# Side-chain swaps in a minibinder for a STAS/SEC14 domain protein

The target is a STAS/SEC14 domain-containing protein from Sphingomonadaceae.

Target sequence: MIELKIDEPTGIIKAVGTGRWSIADVDAFFDKLEPIVANFRASGRPIRFLSDVTGADIQSPEVEARINAHSLQLHQPGDRSAVVVKNILHKAHARDAAVSPQAALFCSYSAAQTWLLAHDYKISA

Starting binder sequence: MTLEELKEYLKKKIKKYAKLLKKFIKLFKKYGPKDSKDLKRAEKLYKQAKQILDKLEKVEKEDDLDKVQEELEEIEAQMEISKKVYEAYEKKAK

A model of the two together, with the target as the first chain:
Amino acid sequence: MIELKIDEPTGIIKAVGTGRWSIADVDAFFDKLEPIVANFRASGRPIRFLSDVTGADIQSPEVEARINAHSLQLHQPGDRSAVVVKNILHKAHARDAAVSPQAALFCSYSAAQTWLLAHDYKISA
Amino acid sequence: MTLEELKEYLKKKIKKYAKLLKKFIKLFKKYGPKDSKDLKRAEKLYKQAKQILDKLEKVEKEDDLDKVQEELEEIEAQMEISKKVYEAYEKKAK
Repeated sequence: MIELKIDEPTGIIKAVGTGRWSIADVDAFFDKLEPIVANFRASGRPIRFLSDVTGADIQSPEVEARINAHSLQLHQPGDRSAVVVKNILHKAHARDAAVSPQAALFCSYSAAQTWLLAHDYKISA
Repeated sequence: MTLEELKEYLKKKIKKYAKLLKKFIKLFKKYGPKDSKDLKRAEKLYKQAKQILDKLEKVEKEDDLDKVQEELEEIEAQMEISKKVYEAYEKKAK
């Protein structure tokens, strides 16, 4: 299962993924995500995406490839994406499999959120 | 990866971050305001990086390594702020 919401105070688009996914689950998720991203772009809002997959299994290579294809098609310069994985071993797997190569990988949800917000830091000078 | 391989990977990473933070601190002291919040942030992060390196030496099992990884990630996330500030000062310093 993959759920999607917008965290209005931060403007972060948040997803929660649990279990093992089919190709259809992935396609349905991106069908929901695309109009949200299009609306943000039309409004001049930056794309800051946070995926919590700490409750997800390691997905099949086919599902991983499908996620990567969707992500590459949707990505534009200036977009920031963070993926929170279960532990250091899951992080190593995701890095080695090049899952979501445009995304930064974290074991800490707090660090992922801080990292996404850091890019909007205003330098006074 | 074995526990020892993971520890060595993390040691290299935190040493790299500590080196970058020293570079940021040097520039912020030279070109920044005297009581800069950006300098204080970088100094705090440097101290935390040194503390994590000490903790990492004492790790005996993977569960404790996960906690160290999370602390390192918090430093990584905040270093993005310090990196942004560094690049801005670097342009001024020409």

The target's site includes a helix bearing I88, K91 and A92, a strand and loop around F106–S108, a helix bearing A111, W115 and A118, and a tail containing Y121. The three-helix binder meets it mainly through helix 3.

Nothing here is measured: all structures and outcomes are computed predictions. Each design is compared with the parent, the best binder so far. Swaps always refer to binder residues.

## E62A and E70L

Problem: If E62A and E70L are made, is binding expected to suffer?

Solution: No, it is predicted to hold steady. On helix 3, E62 only grazes target L89, and alanine makes no lasting contact. Leucine at 70 rests against target C107 and S108 as glutamate does, suggesting that this contact needs no charge. The parent stays.

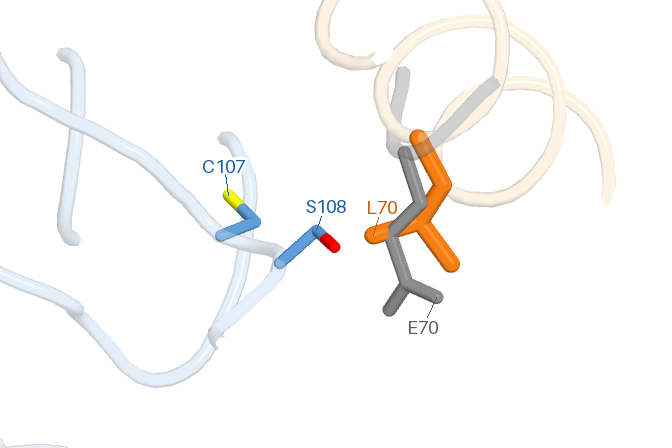
E70L beside target C107 and S108, with the old side chain gray, the new one orange and target residues blue. Only one of the repeated predictions is pictured each time, with dashes for its possible hydrogen bonds; some don't hold up in repeat predictions, and the text doesn't count them.

## R41F and E70M

Problem: Is the R41F and E70M design a stronger or weaker predicted binder than the parent?

Solution: Neither; it is about on par. R41, on helix 2, brushes target Y121, while phenylalanine finds no steady partner. Methionine at 70 preserves the packing against target C107 and S108. Neither swap is kept.

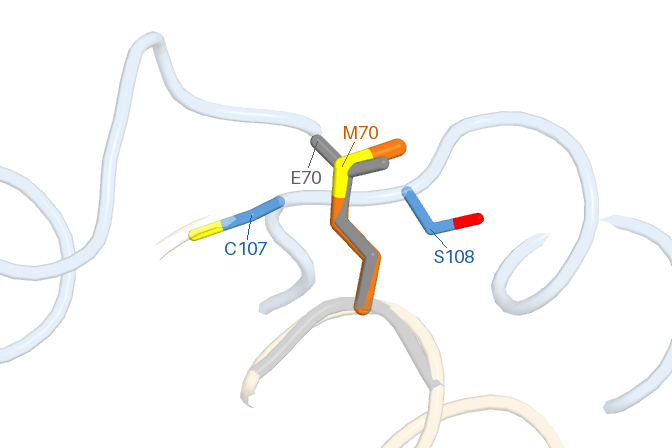
E70M with target C107 and S108.

## L6Y and E73Q

Problem: Do L6Y and E73Q make the modelled association less stable?

Solution: Yes, far less stable, with no reliable binding pose. In the parent, L6 on helix 1 lies against target I88. E73, on helix 3, forms a salt bridge with target K91, packs against F106 and C107, and hydrogen-bonds to the backbone of C107 and S108. Glutamine gives up the charge and tyrosine adds bulk, so either could be responsible.

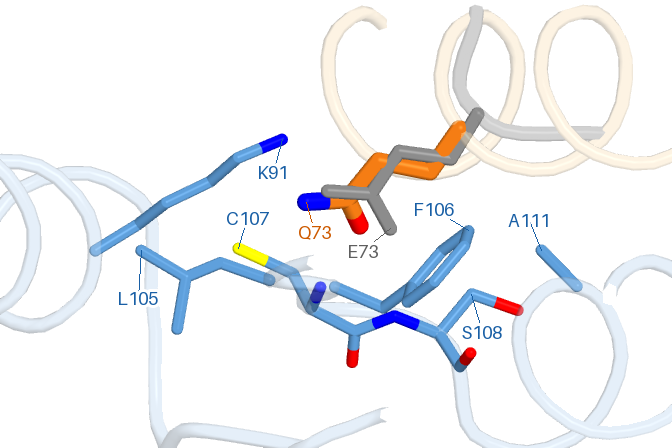
E73Q laid onto the parent's pose, with target K91, F106, C107 and S108.

## E70D and E74Q

Problem: Is the E70D and E74Q design worth synthesizing for tighter binding?

Solution: No, it is predicted to bind worse. The shorter aspartate hardly reaches target C107 and S108. Glutamine at 74, a helical turn along, keeps the contact with target A111 and adds hydrogen bonds to S108 and S110. However, binder D66 loses its hydrogen bond to the target I88 backbone, and binder Q69 leaves target C107. These losses may outweigh the gains.

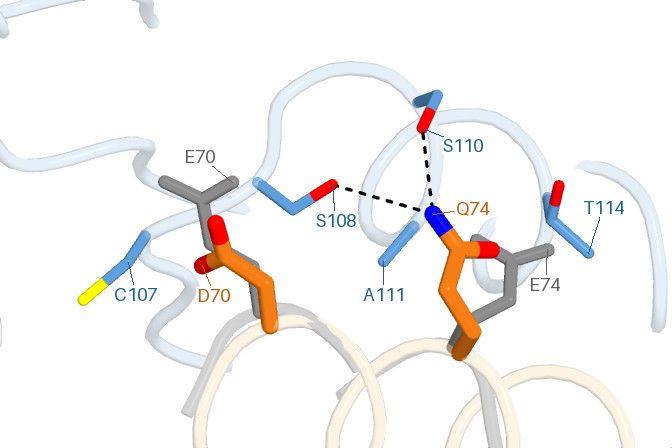
E74Q and E70D with target C107, S108, S110 and A111.

## A77F and V85I

Problem: In predicted binding, is the A77F and V85I design an improvement or a regression?

Solution: A large regression, leaving no dependable pose. On helix 3, A77 nestles against target A111, T114 and W115, while V85 meets target Y121. A phenyl ring plausibly overfills the space around alanine, although this pair cannot exclude an effect of isoleucine.

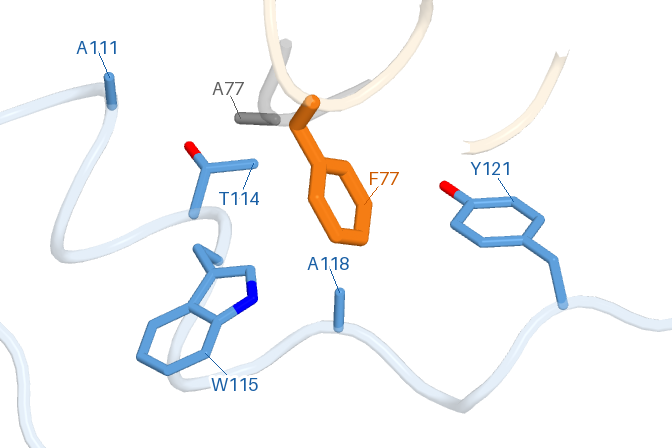
A77F with target A111, T114 and W115.

## E74Y

Problem: Would E74Y hurt predicted binding?

Solution: Yes, it would suffer. Glutamate packs against target A111, which tyrosine scarcely touches, and binder E70 loses contact with target C107. Binder Y9 and Q69 gain contacts with target R95 and K91, respectively, but these apparently do not compensate. The ring seems a poor fit here.

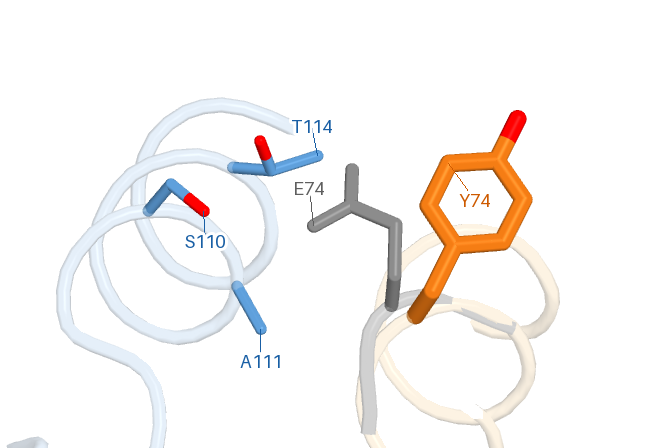
E74Y with target S110, A111 and T114.

## M1F

Problem: Is M1F expected to bind more strongly or more weakly than the parent?

Solution: Neither; the two are comparable. Methionine at the binder's N-terminus has no steady partner. Phenylalanine reaches target A92, and binder L65 picks up target I88, yet this extra nonpolar contact brings no clear predicted benefit. The parent remains.

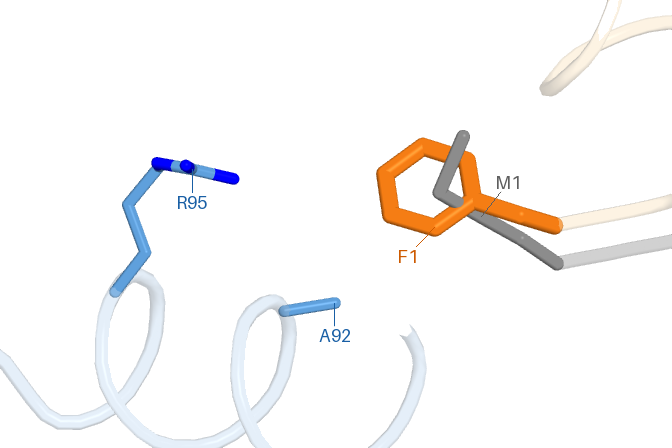
M1F with target A92 and R95.

## I81D

Problem: Does I81D destabilize the predicted complex?

Solution: Yes, severely, and the pose becomes uncertain. I81, on helix 3, sits against target A118 and Y121. Aspartate probably fails because it removes hydrophobic packing and brings a charge to a surface that offers little to replace its surrounding water.

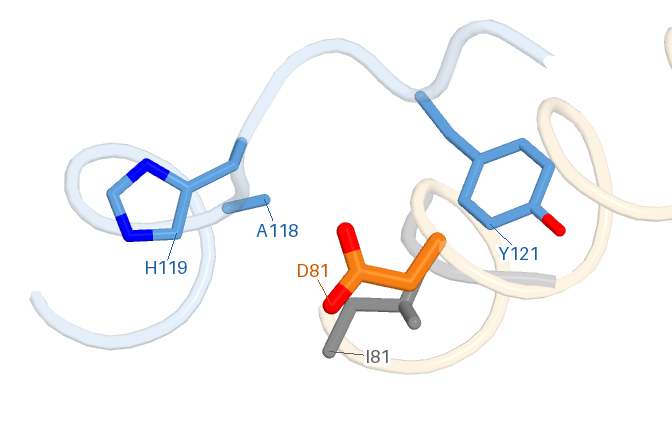
I81D with target A118, H119 and Y121.

## D38E and Q69M

Problem: Is the D38E and Q69M design worth making for higher affinity?

Solution: Probably not; predicted binding looks unchanged. Glutamate at 38, on helix 2, retains aspartate's hydrogen bond to target Y121. Methionine at 69, on helix 3, covers target I88 and C107 as glutamine does. Binder L10 slips off target I88, while binder K13 moves away from the like-charged target K91, perhaps offsetting that loss. The parent stays.

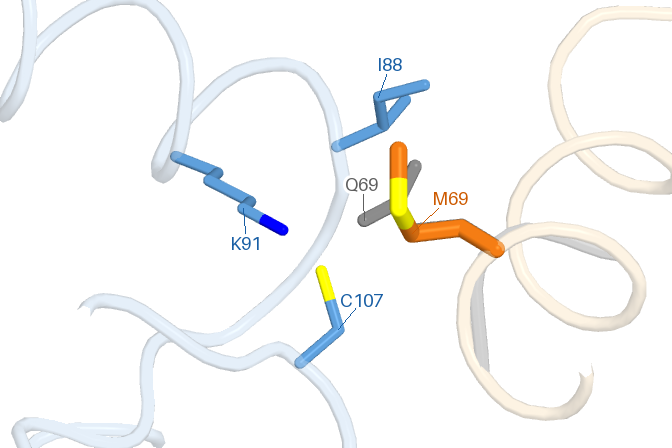
Q69M with target I88, K91 and C107.

## E80K

Problem: Is E80K a step forward or back in predicted binding?

Solution: A long step back, with no trustworthy pose. Binder E80, on helix 3, lies against target W115 and near target R80. Reversing its charge puts lysine close to that arginine, making repulsion a likely explanation.

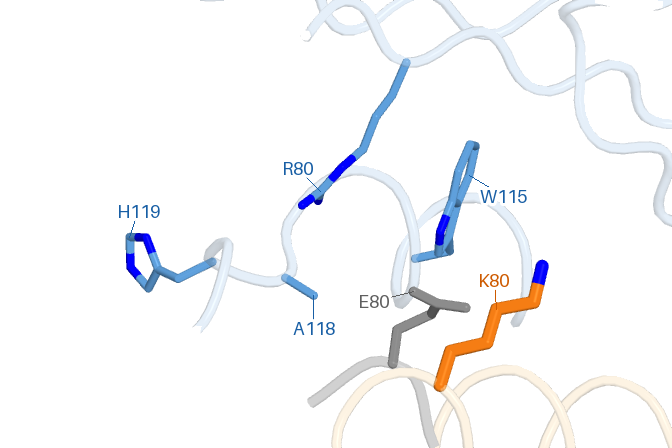
E80K with target R80, W115, A118 and H119.

## D38E and E80P

Problem: If D38E and E80P are made, does predicted binding suffer?

Solution: Yes, greatly. No reliable pose remains to show the contacts of position 38 with target Y121 or position 80 with target W115. Since D38E is tolerated alongside Q69M, proline is the likelier cause: it removes the acid and lacks the backbone NH that helix 3 needs for regular hydrogen bonding.

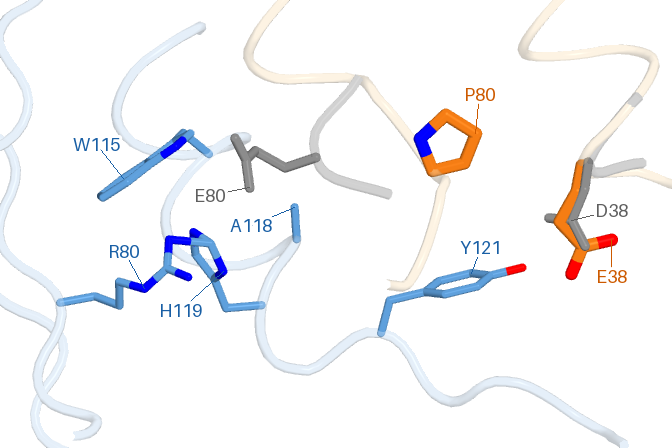
E80P and D38E laid onto the parent's pose, with target R80, W115 and Y121.

## R41M

Problem: Is R41M a stronger or weaker binder than the parent in the predictions?

Solution: Much weaker, and it has no convincing pose. The contacts do not explain this. R41 only skims target Y121, and phenylalanine is tolerated here alongside E70M, so a simple need for positive charge does not fit.

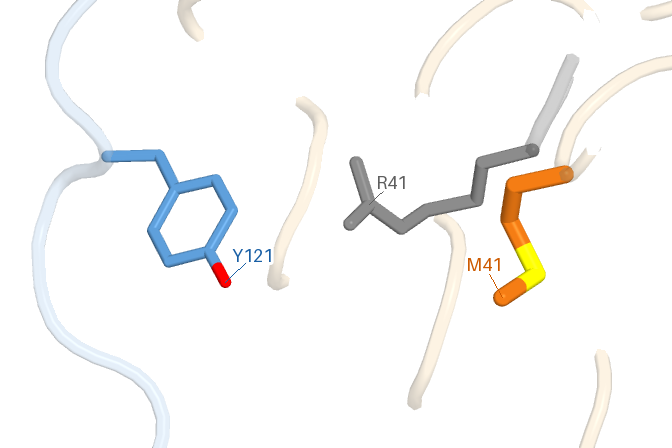
R41M beside target Y121.

## L6M

Problem: Does L6M make the computed association less stable?

Solution: No, stability is about the same. Methionine takes over leucine's contact with target I88, although binder L10 loses its own. Either flexible, nonpolar methionine or leucine appears adequate against this hydrophobic residue, and the parent is retained.

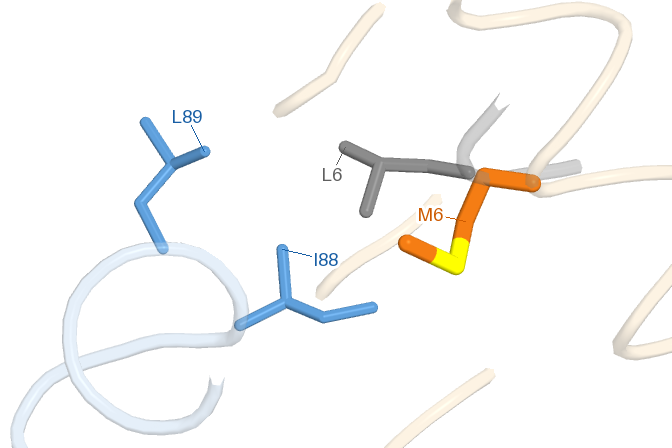
L6M with target I88 and L89.

## M1I

Problem: Does M1I merit synthesis if the goal is tighter binding?

Solution: Probably not; its predicted binding matches the parent's. Neither methionine nor isoleucine holds a steady target contact from the N-terminus, so the swap has little to alter and is not kept.

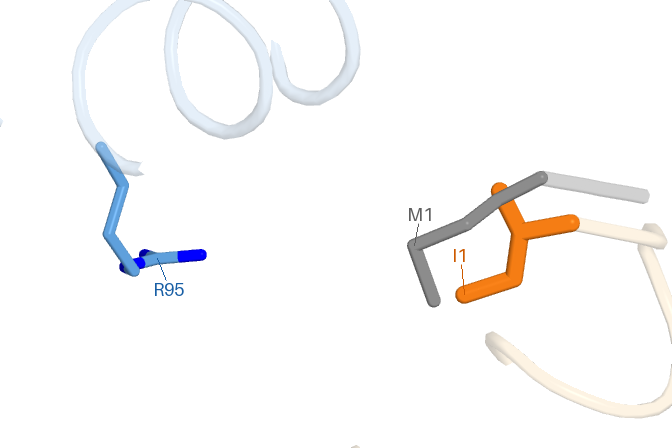
M1I with target R95.

## M1H and K92M

Problem: For predicted binding, is the M1H and K92M design an improvement or a regression?

Solution: An improvement, and it becomes the parent. Unlike the original methionine, histidine packs against target A92 and hydrogen-bonds to target D96. Binder position 92, late in helix 3, has no steady contact as lysine or methionine. Histidine's polar ring offers a plausible explanation, since phenylalanine reaches target A92 without benefit, but neither swap is tested alone.

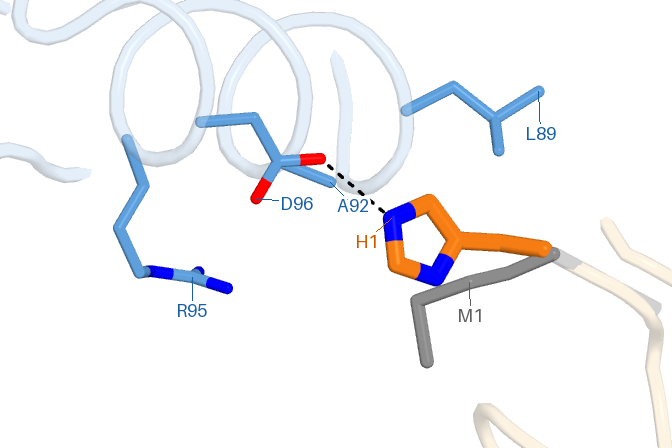
M1H with target L89, A92, R95 and D96.

## E73D

Problem: Would modelled binding suffer with E73D?

Solution: Yes, it would. Aspartate keeps the salt bridge to target K91, the F106 contact and the backbone hydrogen bonds to C107 and S108, but no longer packs against C107. Binder Q69 gains target K91 and binder E80 gains target A118, without rescuing the design. Glutamate's extra length seems to matter even when charge is preserved.

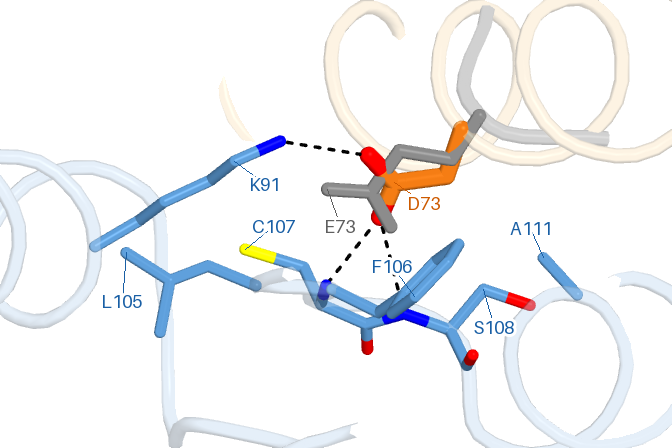
E73D with target K91, F106, C107 and S108.

## D38E and E70L

Problem: Is the D38E and E70L design predicted to be stronger or weaker than the parent?

Solution: Stronger, so both swaps carry forward. The longer glutamate keeps the hydrogen bond to target Y121, packs against Y121 and S124, and adds hydrogen bonds to S124, including its backbone. Leucine maintains contact with target C107 and S108.

Elsewhere, binder E62, D66 and Q69 settle against target L89, I88 and K91, respectively. Q69 leaves target C107, and binder E74 loses the hydrogen bonds it makes in this parent to target S108 and S110. Each swap appears in an earlier pair without a gain, so the benefit may depend on their combination or on the new parent.

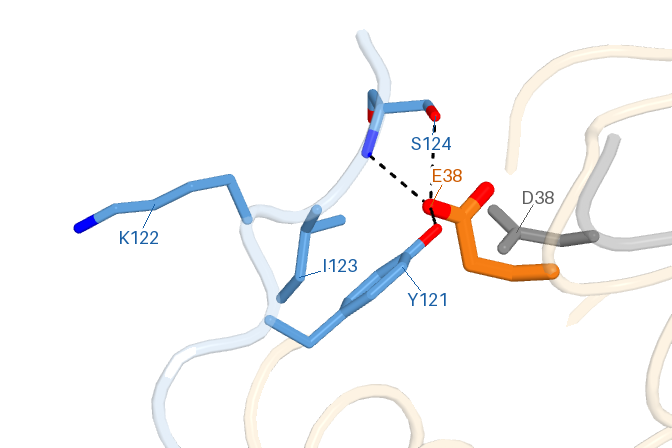
D38E with target Y121, K122, I123 and S124.

## A77I

Problem: Does A77I loosen the predicted association?

Solution: Yes, drastically, and no credible pose survives. This swap isolates the alanine facing target A111, T114 and W115. Branched isoleucine probably holds the helices apart, consistent with the result for the design containing A77F.

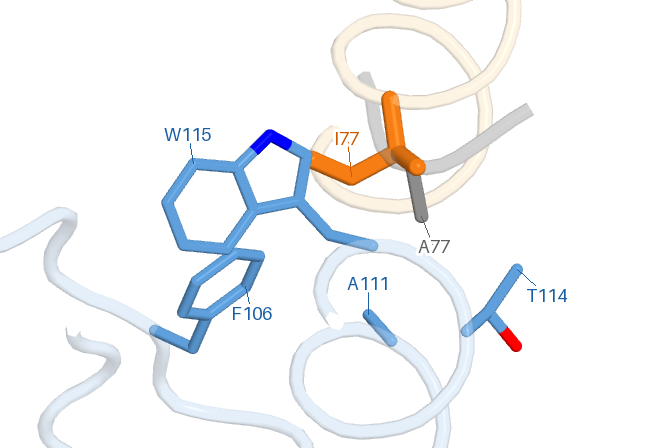
A77I with target F106, A111, T114 and W115.

## E62M

Problem: Is E62M worth synthesizing for tighter binding?

Solution: Yes, likely so: predicted binding improves, and the swap is kept. In this parent E62 packs against target L89, whereas methionine only lightly touches I88 and L89, so added packing does not explain the gain. Removing a charge beside these hydrophobic residues may help, although E62A with E70L shows no such benefit in the starting binder.

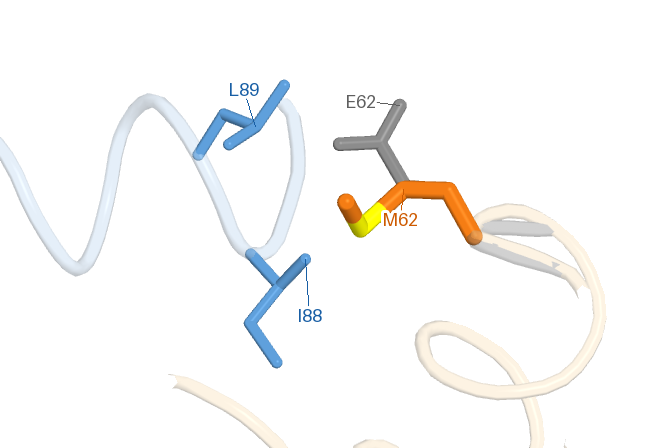
E62M with target I88 and L89.

## What the target wants from a binder

The best design carries M1H, D38E, E62M, E70L and K92M. It is predicted to bind far better than the start, with a confidently modelled interface.

Final binder sequence: HTLEELKEYLKKKIKKYAKLLKKFIKLFKKYGPKDSKELKRAEKLYKQAKQILDKLEKVEKMDDLDKVQLELEEIEAQMEISKKVYEAYEKMAK

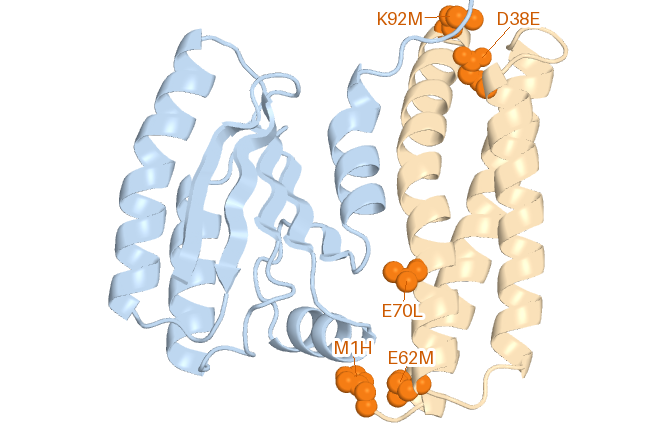
The final complex, with the target pale blue, the binder pale orange and side chains that differ from the start as orange spheres.

The predictions favor an interface carried by helix 3. They call for glutamate at binder position 73 to reach target K91 and the C107–S108 backbone, and a small alanine at 77 against the target helix. They also favor glutamate at 80, which in the final design pairs with target R80 and hydrogen-bonds to W115, and hydrophobic isoleucine at 81 against target A118 and Y121.

Around this core, nonpolar binder residues L6, L10 and L65 cover target I88, with methionine favored at nearby position 62. Position 70 accepts glutamate, leucine or methionine. At the edges, histidine at 1 and glutamate at 38 reach target D96 and S124, though both are favored only as members of paired swaps.

The predictions argue against bulk at 77, aspartate at 73 or 81, lysine or proline at 80, tyrosine at 74 and, for unclear reasons, methionine at 41.